The target is an antitoxin Xre/MbcA/ParS-like toxin-binding domain-containing protein from Bacteroidota.

Target sequence: MIKLEQYYPGDEEWTAFSTLYRSMPQLAVLTELKNRFLDESLVYVIVGIVGDAALAWAERKIPALDHLRPVDCVGNTGLERRLKTMLMRMG

Starting antibody Fv, with heavy chain (HC) and light chain (LC) each numbered sequentially: VH: EVQLVQSGAEVKKPGASVKVSCKASGYTFTDYVMHWVRQAPGQGLEWIGYIRPATGYPTYRRKFQGRVTMTADTSTSTVYMELSSLRSEDTAVYYCARGPSIDETTWALDYWGQGTLVTVSS VL: DVQVTQSPSSLSASVGDRVTITCRSSQSSRNRVFNNILSWYLHKPGKAPQLLIYEVSNRASGVPDRFSGSGSGTDFTLTISSLQPEDFATYYCQQKEIGSATFGQGTKVEIK

Modelled complex:
């Protein structure tokens, strides 16, 4: 079965995409999400797409992640690529 | 039921600006992206951009960068698209359309406004 | 930008005919993340466009089963198995790309 991570375009493409979100206004939720994710580029994109609900969203089981929570993807290269691919499809 | 209701037709001169509104109802406004699409007479559909009401952040097709501004008012569940420096080729029907929710990876415009005719003539 | 080309640009058909419309997008390594994010719309003059198919092959709610979509990679097809009087319209595919989306130029289906 083909999973979202198989559509991951590569780290250069992710970096270009995530750079669009690095100049965002300060949000309080950003600091707390940085405590949950090792890769700060994910935090900027999640906050930029979801906004103030980002913390609650990151704890929610997401159908597009095979019902994993975004925080469950941390520390696994394949699952992080799945999350990044999902976020790129949303942007 | 989901409804998107747009503001009425506009007649503008070249060089002016137009601001079209799209009021949403029947769903959680901040959970979904809002797109704008236009169709000039005798032409196909042309995607303009989208806005995320939850963040207020828009994304514009490069062609429109610098001329289009999209905003969202969460207190009235209304999205606005303003197009400036109007030209005759901007004459078109402008549609708002609801895009995917924050839980979806699909790129589908499932509900559309009725359209707003903008005529640019001298 | 991704180029999205529909074929044919127009066709004439009779009620009951099988109609096939193709959509081809240009390839890009940056766009492979969206290879299966292609949708189809129906548009009649004076009306708003209507979503028919999303993610290549899924029918939108209320869309009759005579409409089907298929394809992968850069080549996609909309099929109408038995054309009905209400199906004479212009059909558009739309391909997603990063920070953008592109409609095909449209395929007008006319009564013969």
């Amino acid at each position: 079965m083909i999973k979202l991570e198989q559509y991951y375009p590569g780290d250069e493409e992710w970096t270009a995409f995530s750079t669009l979100y690095r100049s965002m206004p300060q949000l309080a939720v950003l600091t707390e999400l940085k405590n949950r994710f090792l890769d700060e580029s994910l935090v900027y994109v999640i906050v930029g797409i979801v906004g103030d609900a980002a913390l609650a969203w990151a704890e929610r089981k997401i159908p597009a992640l095979d019902h994993l929570r975004p925080v469950d993807c941390v520390g696994n290269t394949g699952l992080e690529r799945r999350l990044k691919t999902m976020l790129m499809r949303m942007g | 039921e989901v409804q998107l209701v747009q503001s009425g037709a506009e007649v503008k001169k070249p060089g002016a600006s137009v601001k079209v509104s799209c009021k949403a109802s029947g769903y959680t406004f901040t959970d979904y992206v809002m797109h704008w699409v236009r169709q000039a007479p005798g032409q196909g559909l042309e995607w303009i951009g989208y806005i995320r009401p939850a963040t207020g952040y828009p994304t514009y097709r490069r062609k429109f960068q610098g001329r289009v501004t999209m905003t969202a008012d969460t207190s009235t569940s209304t999205v606005y698209m303003e197009l400036s420096s109007l030209r005759s080729e901007d004459t078109a029907v402008y549609y708002c359309a609801r895009g995917p929710s924050i839980d979806e990876t699909t790129w589908a415009l499932d509900y559309w406004g009725q359209g707003t005719l903008v005529t640019v003539s001298s | 930008d991704v180029q999205v080309t529909q074929s044919p640009s127009s066709l004439s058909a009779s009620v009951g005919d099988r109609v096939t419309i193709t959509c081809r997008s240009s390839q890009s390594s940056r766009n492979r993340v969206f290879n299966n994010i292609l949708s189809w719309y129906l548009h009649k003059p004076g009306k708003a466009p209507q979503l028919l198919i999303y993610e290549v092959s899924n029918r939108a709610s209320g869309v009759p089963d005579r409409f089907s979509g298929s394809g992968s990679g850069t080549d996609f097809t909309l099929t109408i198995s038995s054309l009905q009087p209400e199906d004479f319209a212009t059909y558009y595919c739309q391909q997603k790309e990063i920070g953008s989306a592109t409609f095909g130029q449209g395929t007008k289906v006319e009564i013969k």

Nothing here was measured: the structures and the binding effects are all computational predictions.

## Candidate 1

HC Tyr50 to Gln, HC Thr55 to Met and LC Arg32 to Phe replace residues that only graze the target, around Met90, Gly48 and Tyr7 respectively. Set against the starting design, this variant is a weaker predicted binder. HC Met55 reaches target Leu27, Val47 and Gly51, and LC Phe32 meets Tyr7, but HC Thr105 stops packing against Arg89. That loss may outweigh the added hydrophobic contact.

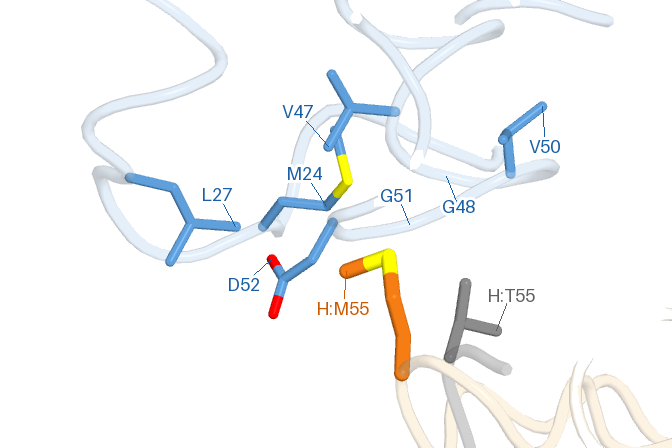
HC Thr55 to Met, with the old side chain gray, the new one orange, and target residues including Leu27, Val47 and Gly51 blue. In every panel, a dashed line is a polar contact in that particular model; the description keeps to bonds found in a majority of the models.

## Candidate 2

LC Ser29 to Val changes a residue with no lasting target contact. The resulting binder roughly matches the starting design in the predictions. Valine finds no partner either, which probably explains the tie.

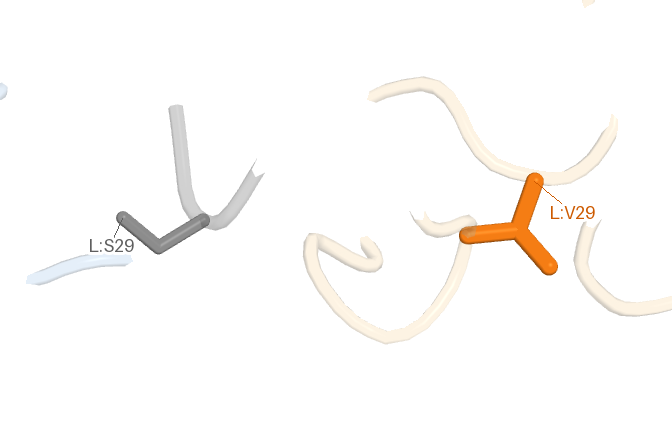
LC Ser29 to Val, with the old binder overlaid on the new pose and no target residue close enough to draw.

## Candidate 3

LC Ile98 to Leu reshapes the side chain resting against target Phe17. The predicted consequence for complex formation is negligible. Leucine covers the same ring, suggesting that either aliphatic shape serves.

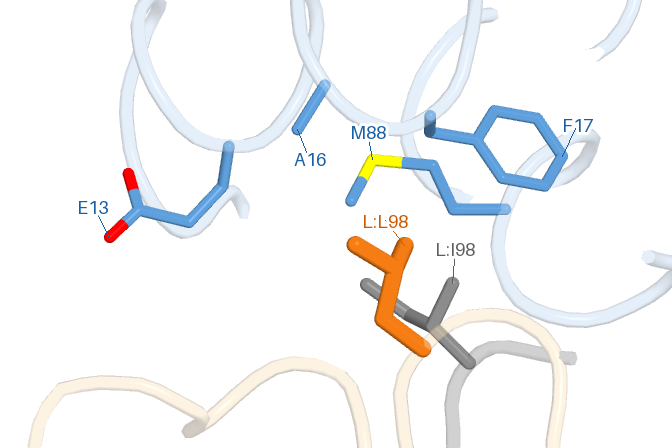
LC Ile98 to Leu beside target Glu13, Ala16, Phe17 and Met88.

## Candidate 4

HC Arg52 to Ser comes with LC Val33 to Trp. The arginine lies against target Ile49 and hydrogen-bonds to the Met90 backbone; the valine touches Pro9 and bonds through its backbone to Arg89. In computed binding, the advantage goes to the starting design. HC Ser52 bonds to the Ile49 backbone instead, while LC Trp33 covers Pro9 and Met88 without the Arg89 bond. Either substitution could loosen the hold on the target's C-terminal end.

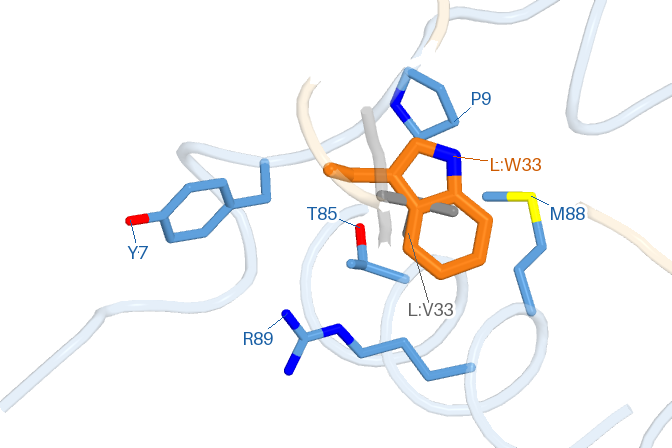
LC Val33 to Trp near target Pro9, Met88 and Arg89.

## Candidate 5

HC Tyr57 to Thr changes a ring contacting target Met24, Pro25 and Gly48. HC Asp103 to Gly replaces the hydrogen-bond partner of Trp57 and salt-bridge partner of Arg60. Predicted binding appears essentially unaffected. Those interactions disappear, but HC Tyr50 bonds to the Gly91 backbone and HC Ile102 meets Met90, which may compensate.

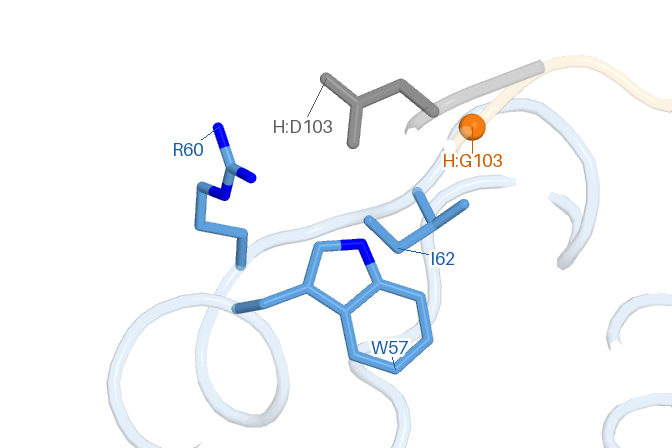
HC Asp103 to Gly near target Trp57, Arg60 and Ile62.

## Candidate 6

LC Asn35 to Tyr puts a ring where asparagine makes no persistent contact. In silico, affinity improves over the starting design, and the substitution is carried forward. The tyrosine leans against target Tyr7 and bonds through its backbone to Arg89, while HC Trp107 engages Met90 and the Arg89 backbone. The larger side chain likely spans a gap that asparagine cannot, although LC Asn36 gives up its Arg89 bond.

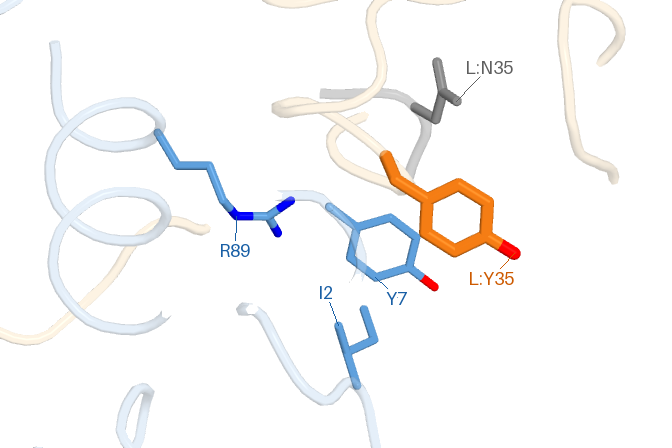
LC Asn35 to Tyr with target Ile2, Tyr7 and Arg89.

## Candidate 7

This candidate combines LC Val33 to Tyr, LC Tyr35 to Asn and LC Ile37 to Val. All three old residues contact target Arg89; the valine also touches Pro9 and Met88, and the tyrosine Tyr7. Against the best design so far, it is a far weaker predicted binder. LC Asn35 disengages, LC Tyr33 keeps only Pro9, and LC Val37 scarcely reaches Arg89. Undoing candidate 6 probably explains part of the drop, compounded by thinner contact around Arg89.

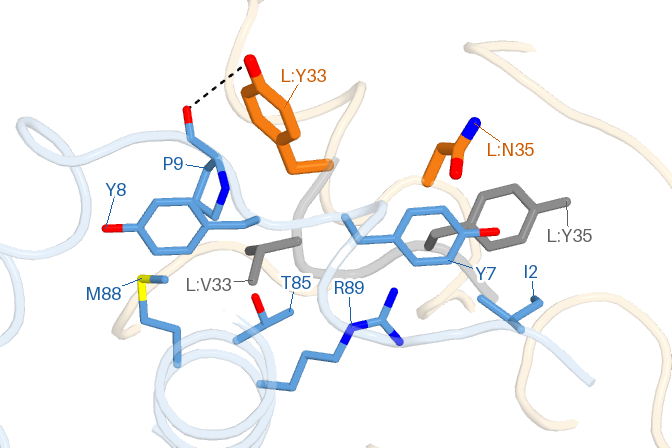
LC Val33 to Tyr and LC Tyr35 to Asn near target Tyr7, Pro9 and Arg89.

## Candidate 8

HC Ala54 to Met and HC Glu104 to Val alter marginal contacts, the first with target Val50 and Gly51, the second with Met90. LC Phe34 to Tyr modifies a ring lying on Arg89. This binder is predicted to underperform the best design so far. LC Tyr34 adds a bond to the Met88 backbone, but HC Ile102 leaves Trp57 and HC Trp107 loses its Arg89 bond. These indirect losses may be responsible, though no single substitution can be blamed.

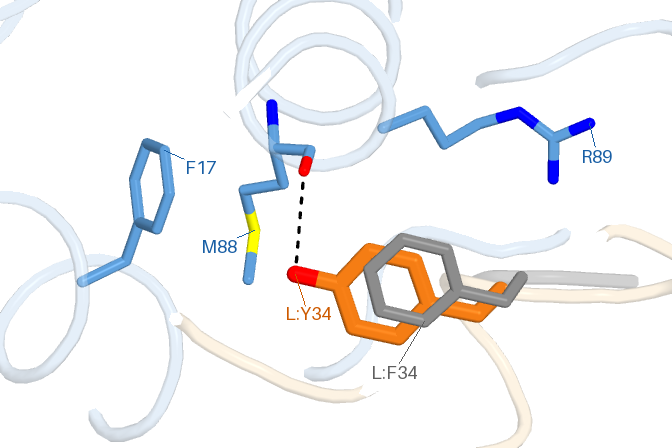
LC Phe34 to Tyr beside target Phe17, Met88 and Arg89.

## Candidate 9

LC Gly99 to His adds a side chain where the backbone bonds to that of target Gly91. It makes little difference to modelled complex formation. Histidine keeps the bond and reaches target Phe17, Leu20 and Tyr21, but HC Trp107 loses its hold on Arg89 and Met90, plausibly an even trade.

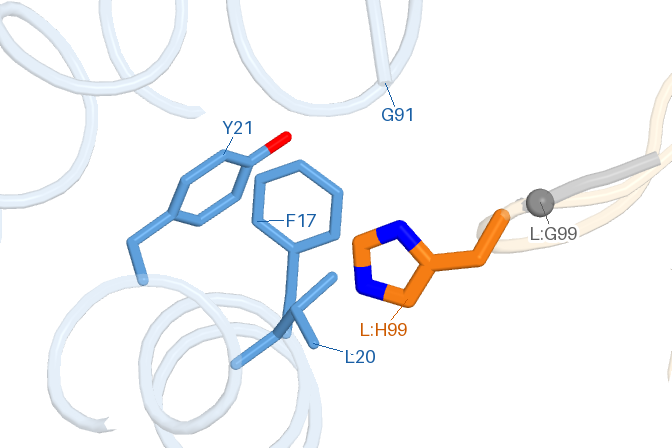
LC Gly99 to His among target Phe17, Leu20, Tyr21 and Gly91.

## Candidate 10

The substitutions are HC Tyr57 to Arg, HC Thr105 to Val and LC Ile37 to Leu. The tyrosine touches target Met24 and Pro25, the threonine touches Met86 and bonds to Arg89, and the isoleucine flanks Arg89. Predicted binding is a tie with the best design so far. HC Arg57 switches to Tyr21 and the Leu20 backbone, HC Val105 trades the hydrogen bond for contact with Ala64, and LC Leu37 stays on Arg89. The exchanges seem to balance.

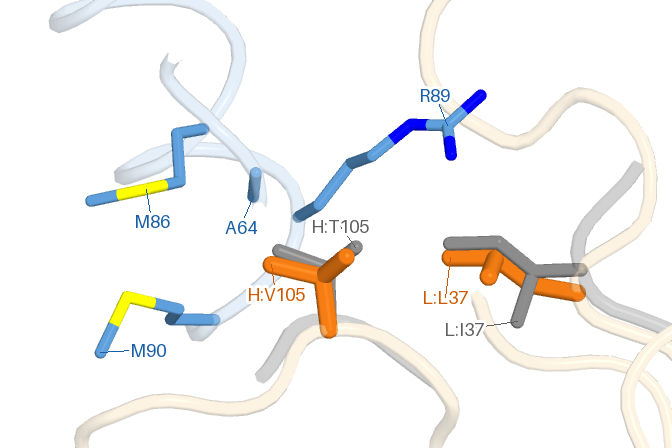
HC Thr105 to Val and LC Ile37 to Leu near target Ala64, Met86 and Arg89.

## Candidate 11

HC Tyr50 to Ser and HC Asp103 to Ser shorten the polar partners of target Gly91 and of Trp57 and Arg60, respectively. LC Val33 to Ile enlarges a residue contacting Pro9, Met88 and Arg89. Computed binding appears diminished. The isoleucine keeps those contacts, but neither serine sustains the old bonds, and HC Trp107 and LC Tyr35 lose theirs to Arg89. The accumulated polar losses are the likely cost.

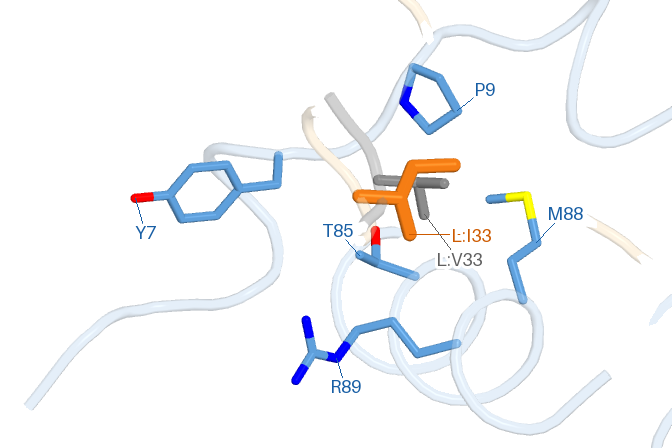
LC Val33 to Ile beside target Pro9, Met88 and Arg89.

## Candidate 12

HC Ala54 to Ile, HC Glu104 to Val and LC Asn36 to Val arrive together. The alanine brushes target Val50 and Gly51, the glutamate brushes Met90, and the asparagine currently has no stable contact. In silico, affinity declines sharply relative to the best design so far. HC Ile54 settles against Val50 and both valines make only faint contact, which does not explain the drop.

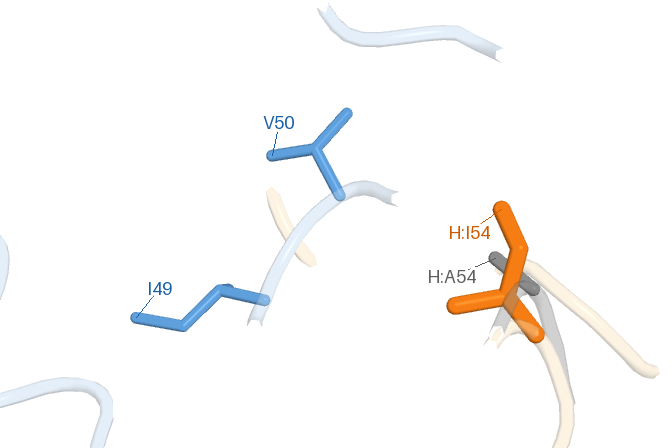
HC Ala54 to Ile next to target Ile49 and Val50.

## Candidate 13

HC Tyr57 to Arg is now paired with LC Arg32 to Gly. The tyrosine rests on target Met24 and Pro25, while LC Arg32 touches Tyr7 and bonds to the Tyr8 backbone. This variant is a stronger predicted binder than the best design so far, and both substitutions are kept. HC Arg57 bonds to the Leu20 backbone and lies along Tyr21, a good fit for a long hydrogen-bond donor, while LC Gly32 only skims Tyr7. Glycine may relax its loop, but neither substitution is isolated, and the same arginine contacts accompany a tie in candidate 10.

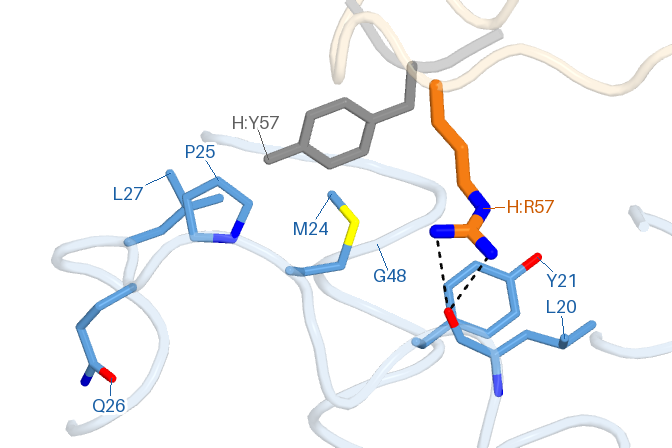
HC Tyr57 to Arg among target Leu20, Tyr21, Met24 and Pro25.

## Candidate 14

HC Ile102 to Leu changes a contact with target Trp57. LC Val33 to Met and LC Ile37 to Glu change neighbours of Arg89, the valine also touching Pro9 and Met88. This binder is predicted to outbind the best design so far, and all three substitutions carry forward. LC Glu37 forms a salt bridge with Arg89, LC Met33 extends to Thr85, and HC Leu102 meets Val50 while retaining the backbone bond to Trp57. Charge pairing and methionine's flexible reach are plausible contributors.

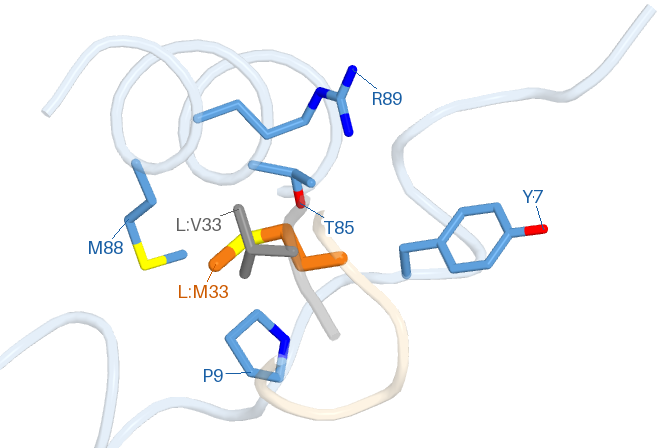
LC Val33 to Met with target Pro9, Thr85, Met88 and Arg89.

## Candidate 15

HC Leu102 to Ile changes the residue contacting target Val50 and Trp57, and HC Thr105 to Val removes a hydroxyl from a residue bonded to Arg89. Predicted complex formation is about the same, so neither is kept. The isoleucine shifts its packing to Trp57, and the valine touches Ala64, Arg89 and Met90 without the bond. Both positions appear to tolerate similarly sized side chains.

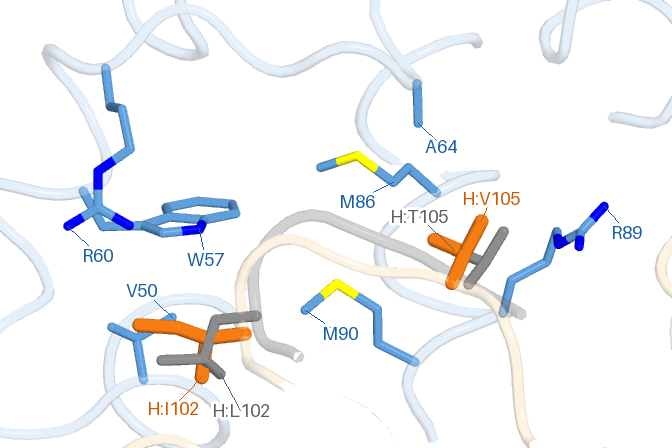
HC Leu102 to Ile and HC Thr105 to Val near target Val50, Trp57, Ala64 and Arg89.

## Candidate 16

HC Arg52 to Leu replaces the residue that lies on target Ile49 and bonds to the Met90 backbone. In predicted binding, the best design so far has a large advantage. Leucine still touches Ile49, but its side chain cannot donate a hydrogen bond. HC Leu102 also loses its bond to Trp57, and HC Thr105 and HC Trp107 lose theirs to Arg89. The arginine probably anchors the wider interface, consistent with candidate 4.

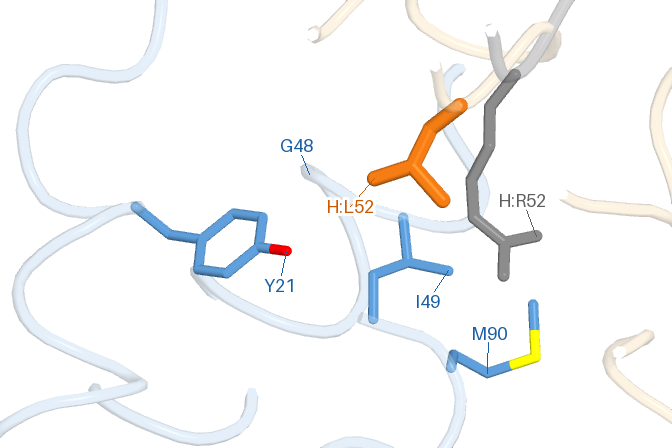
HC Arg52 to Leu with target Tyr21, Gly48, Ile49 and Met90.

## Candidate 17

HC Glu104 to Asp shortens a side chain that just brushes target Met90. Modelled binding appears unchanged. Aspartate makes glancing contact with Ala64 and Met90, and keeping the charge at this marginal site presumably disturbs little.

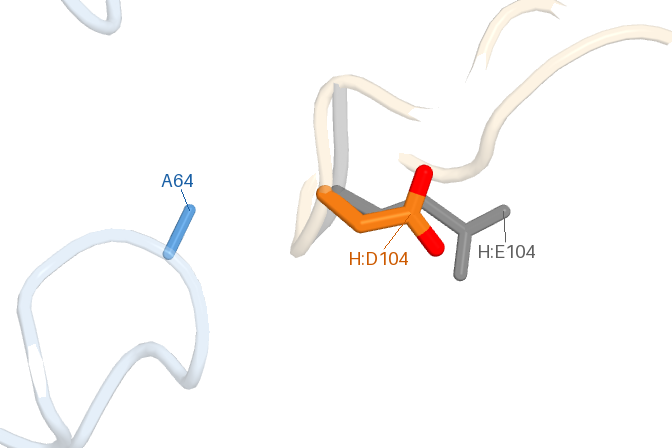
HC Glu104 to Asp near target Ala64.

## Candidate 18

LC Met33 to Tyr accompanies LC Tyr35 to Gly. The methionine contacts target Pro9, Thr85, Met88 and Arg89, and the old tyrosine covers Ile2 and Tyr7. Computed affinity falls below that of the best design so far. LC Tyr33 keeps the backbone bond to Arg89 but no longer packs against it or Thr85, and LC Gly35 loses contact. Removing the ring at LC position 35 likely contributes, as in candidate 7.

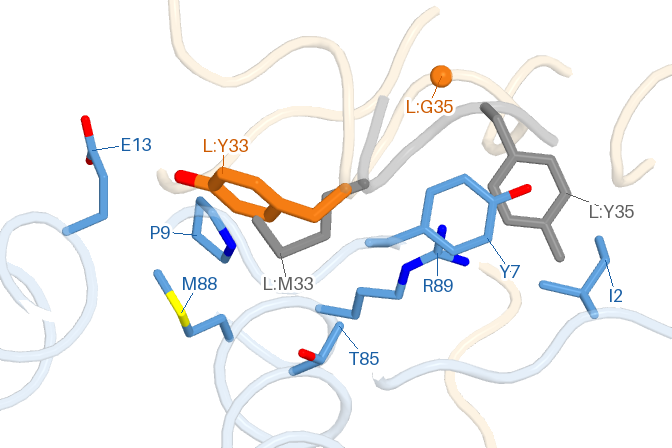
LC Met33 to Tyr and LC Tyr35 to Gly near target Ile2, Tyr7, Pro9 and Arg89.

## What the predictions favor

The overall best is candidate 14, predicted to bind far better than the start. It carries HC Tyr57 to Arg, HC Ile102 to Leu, LC Arg32 to Gly, LC Val33 to Met, LC Asn35 to Tyr and LC Ile37 to Glu.

Its sequence: VH: EVQLVQSGAEVKKPGASVKVSCKASGYTFTDYVMHWVRQAPGQGLEWIGYIRPATGRPTYRRKFQGRVTMTADTSTSTVYMELSSLRSEDTAVYYCARGPSLDETTWALDYWGQGTLVTVSS VL: DVQVTQSPSSLSASVGDRVTITCRSSQSSRNGMFYNELSWYLHKPGKAPQLLIYEVSNRASGVPDRFSGSGSGTDFTLTISSLQPEDFATYYCQQKEIGSATFGQGTKVEIK

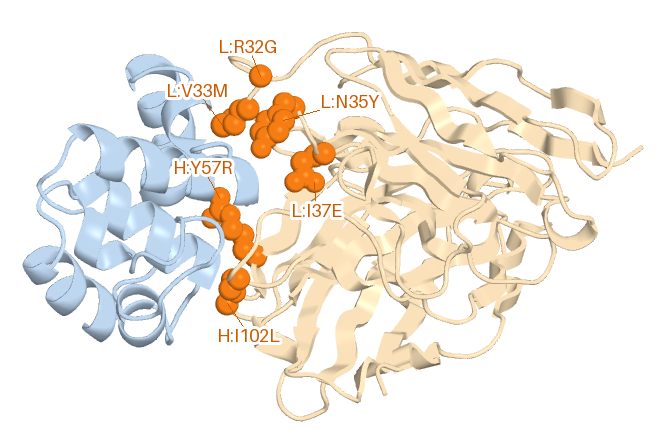
The whole final complex, with the target pale blue, the binder pale orange and side chains that differ from the start as orange spheres.

The predictions favor a binder that encloses the target's C-terminal Arg89, Met90 and Gly91. The clearest evidence, from single substitutions, supports arginine at HC 52, bonding to the Met90 backbone, and tyrosine at LC 35, covering nearby Tyr7. Around Arg89, the best design places an acid at LC 37 and a flexible hydrophobic residue at LC 33, both supported only in combination, alongside LC Phe34, LC Asn36 and HC Trp107. LC Lys96 and LC Gly99 hold the Gly91 backbone, and HC Arg57 extends the interface to Leu20 and Tyr21.

Conservative changes look tolerated at LC 98 and HC 102, 104 and 105. The predictions argue against losing HC Arg52 or LC Tyr35. More tentatively, since none is tested alone, they disfavor aromatics at LC 33 and a bulkier HC 54 paired with valine at HC 104. Extra hydrophobic contact is not expected to help when it comes at the expense of the grip on Arg89 and Met90.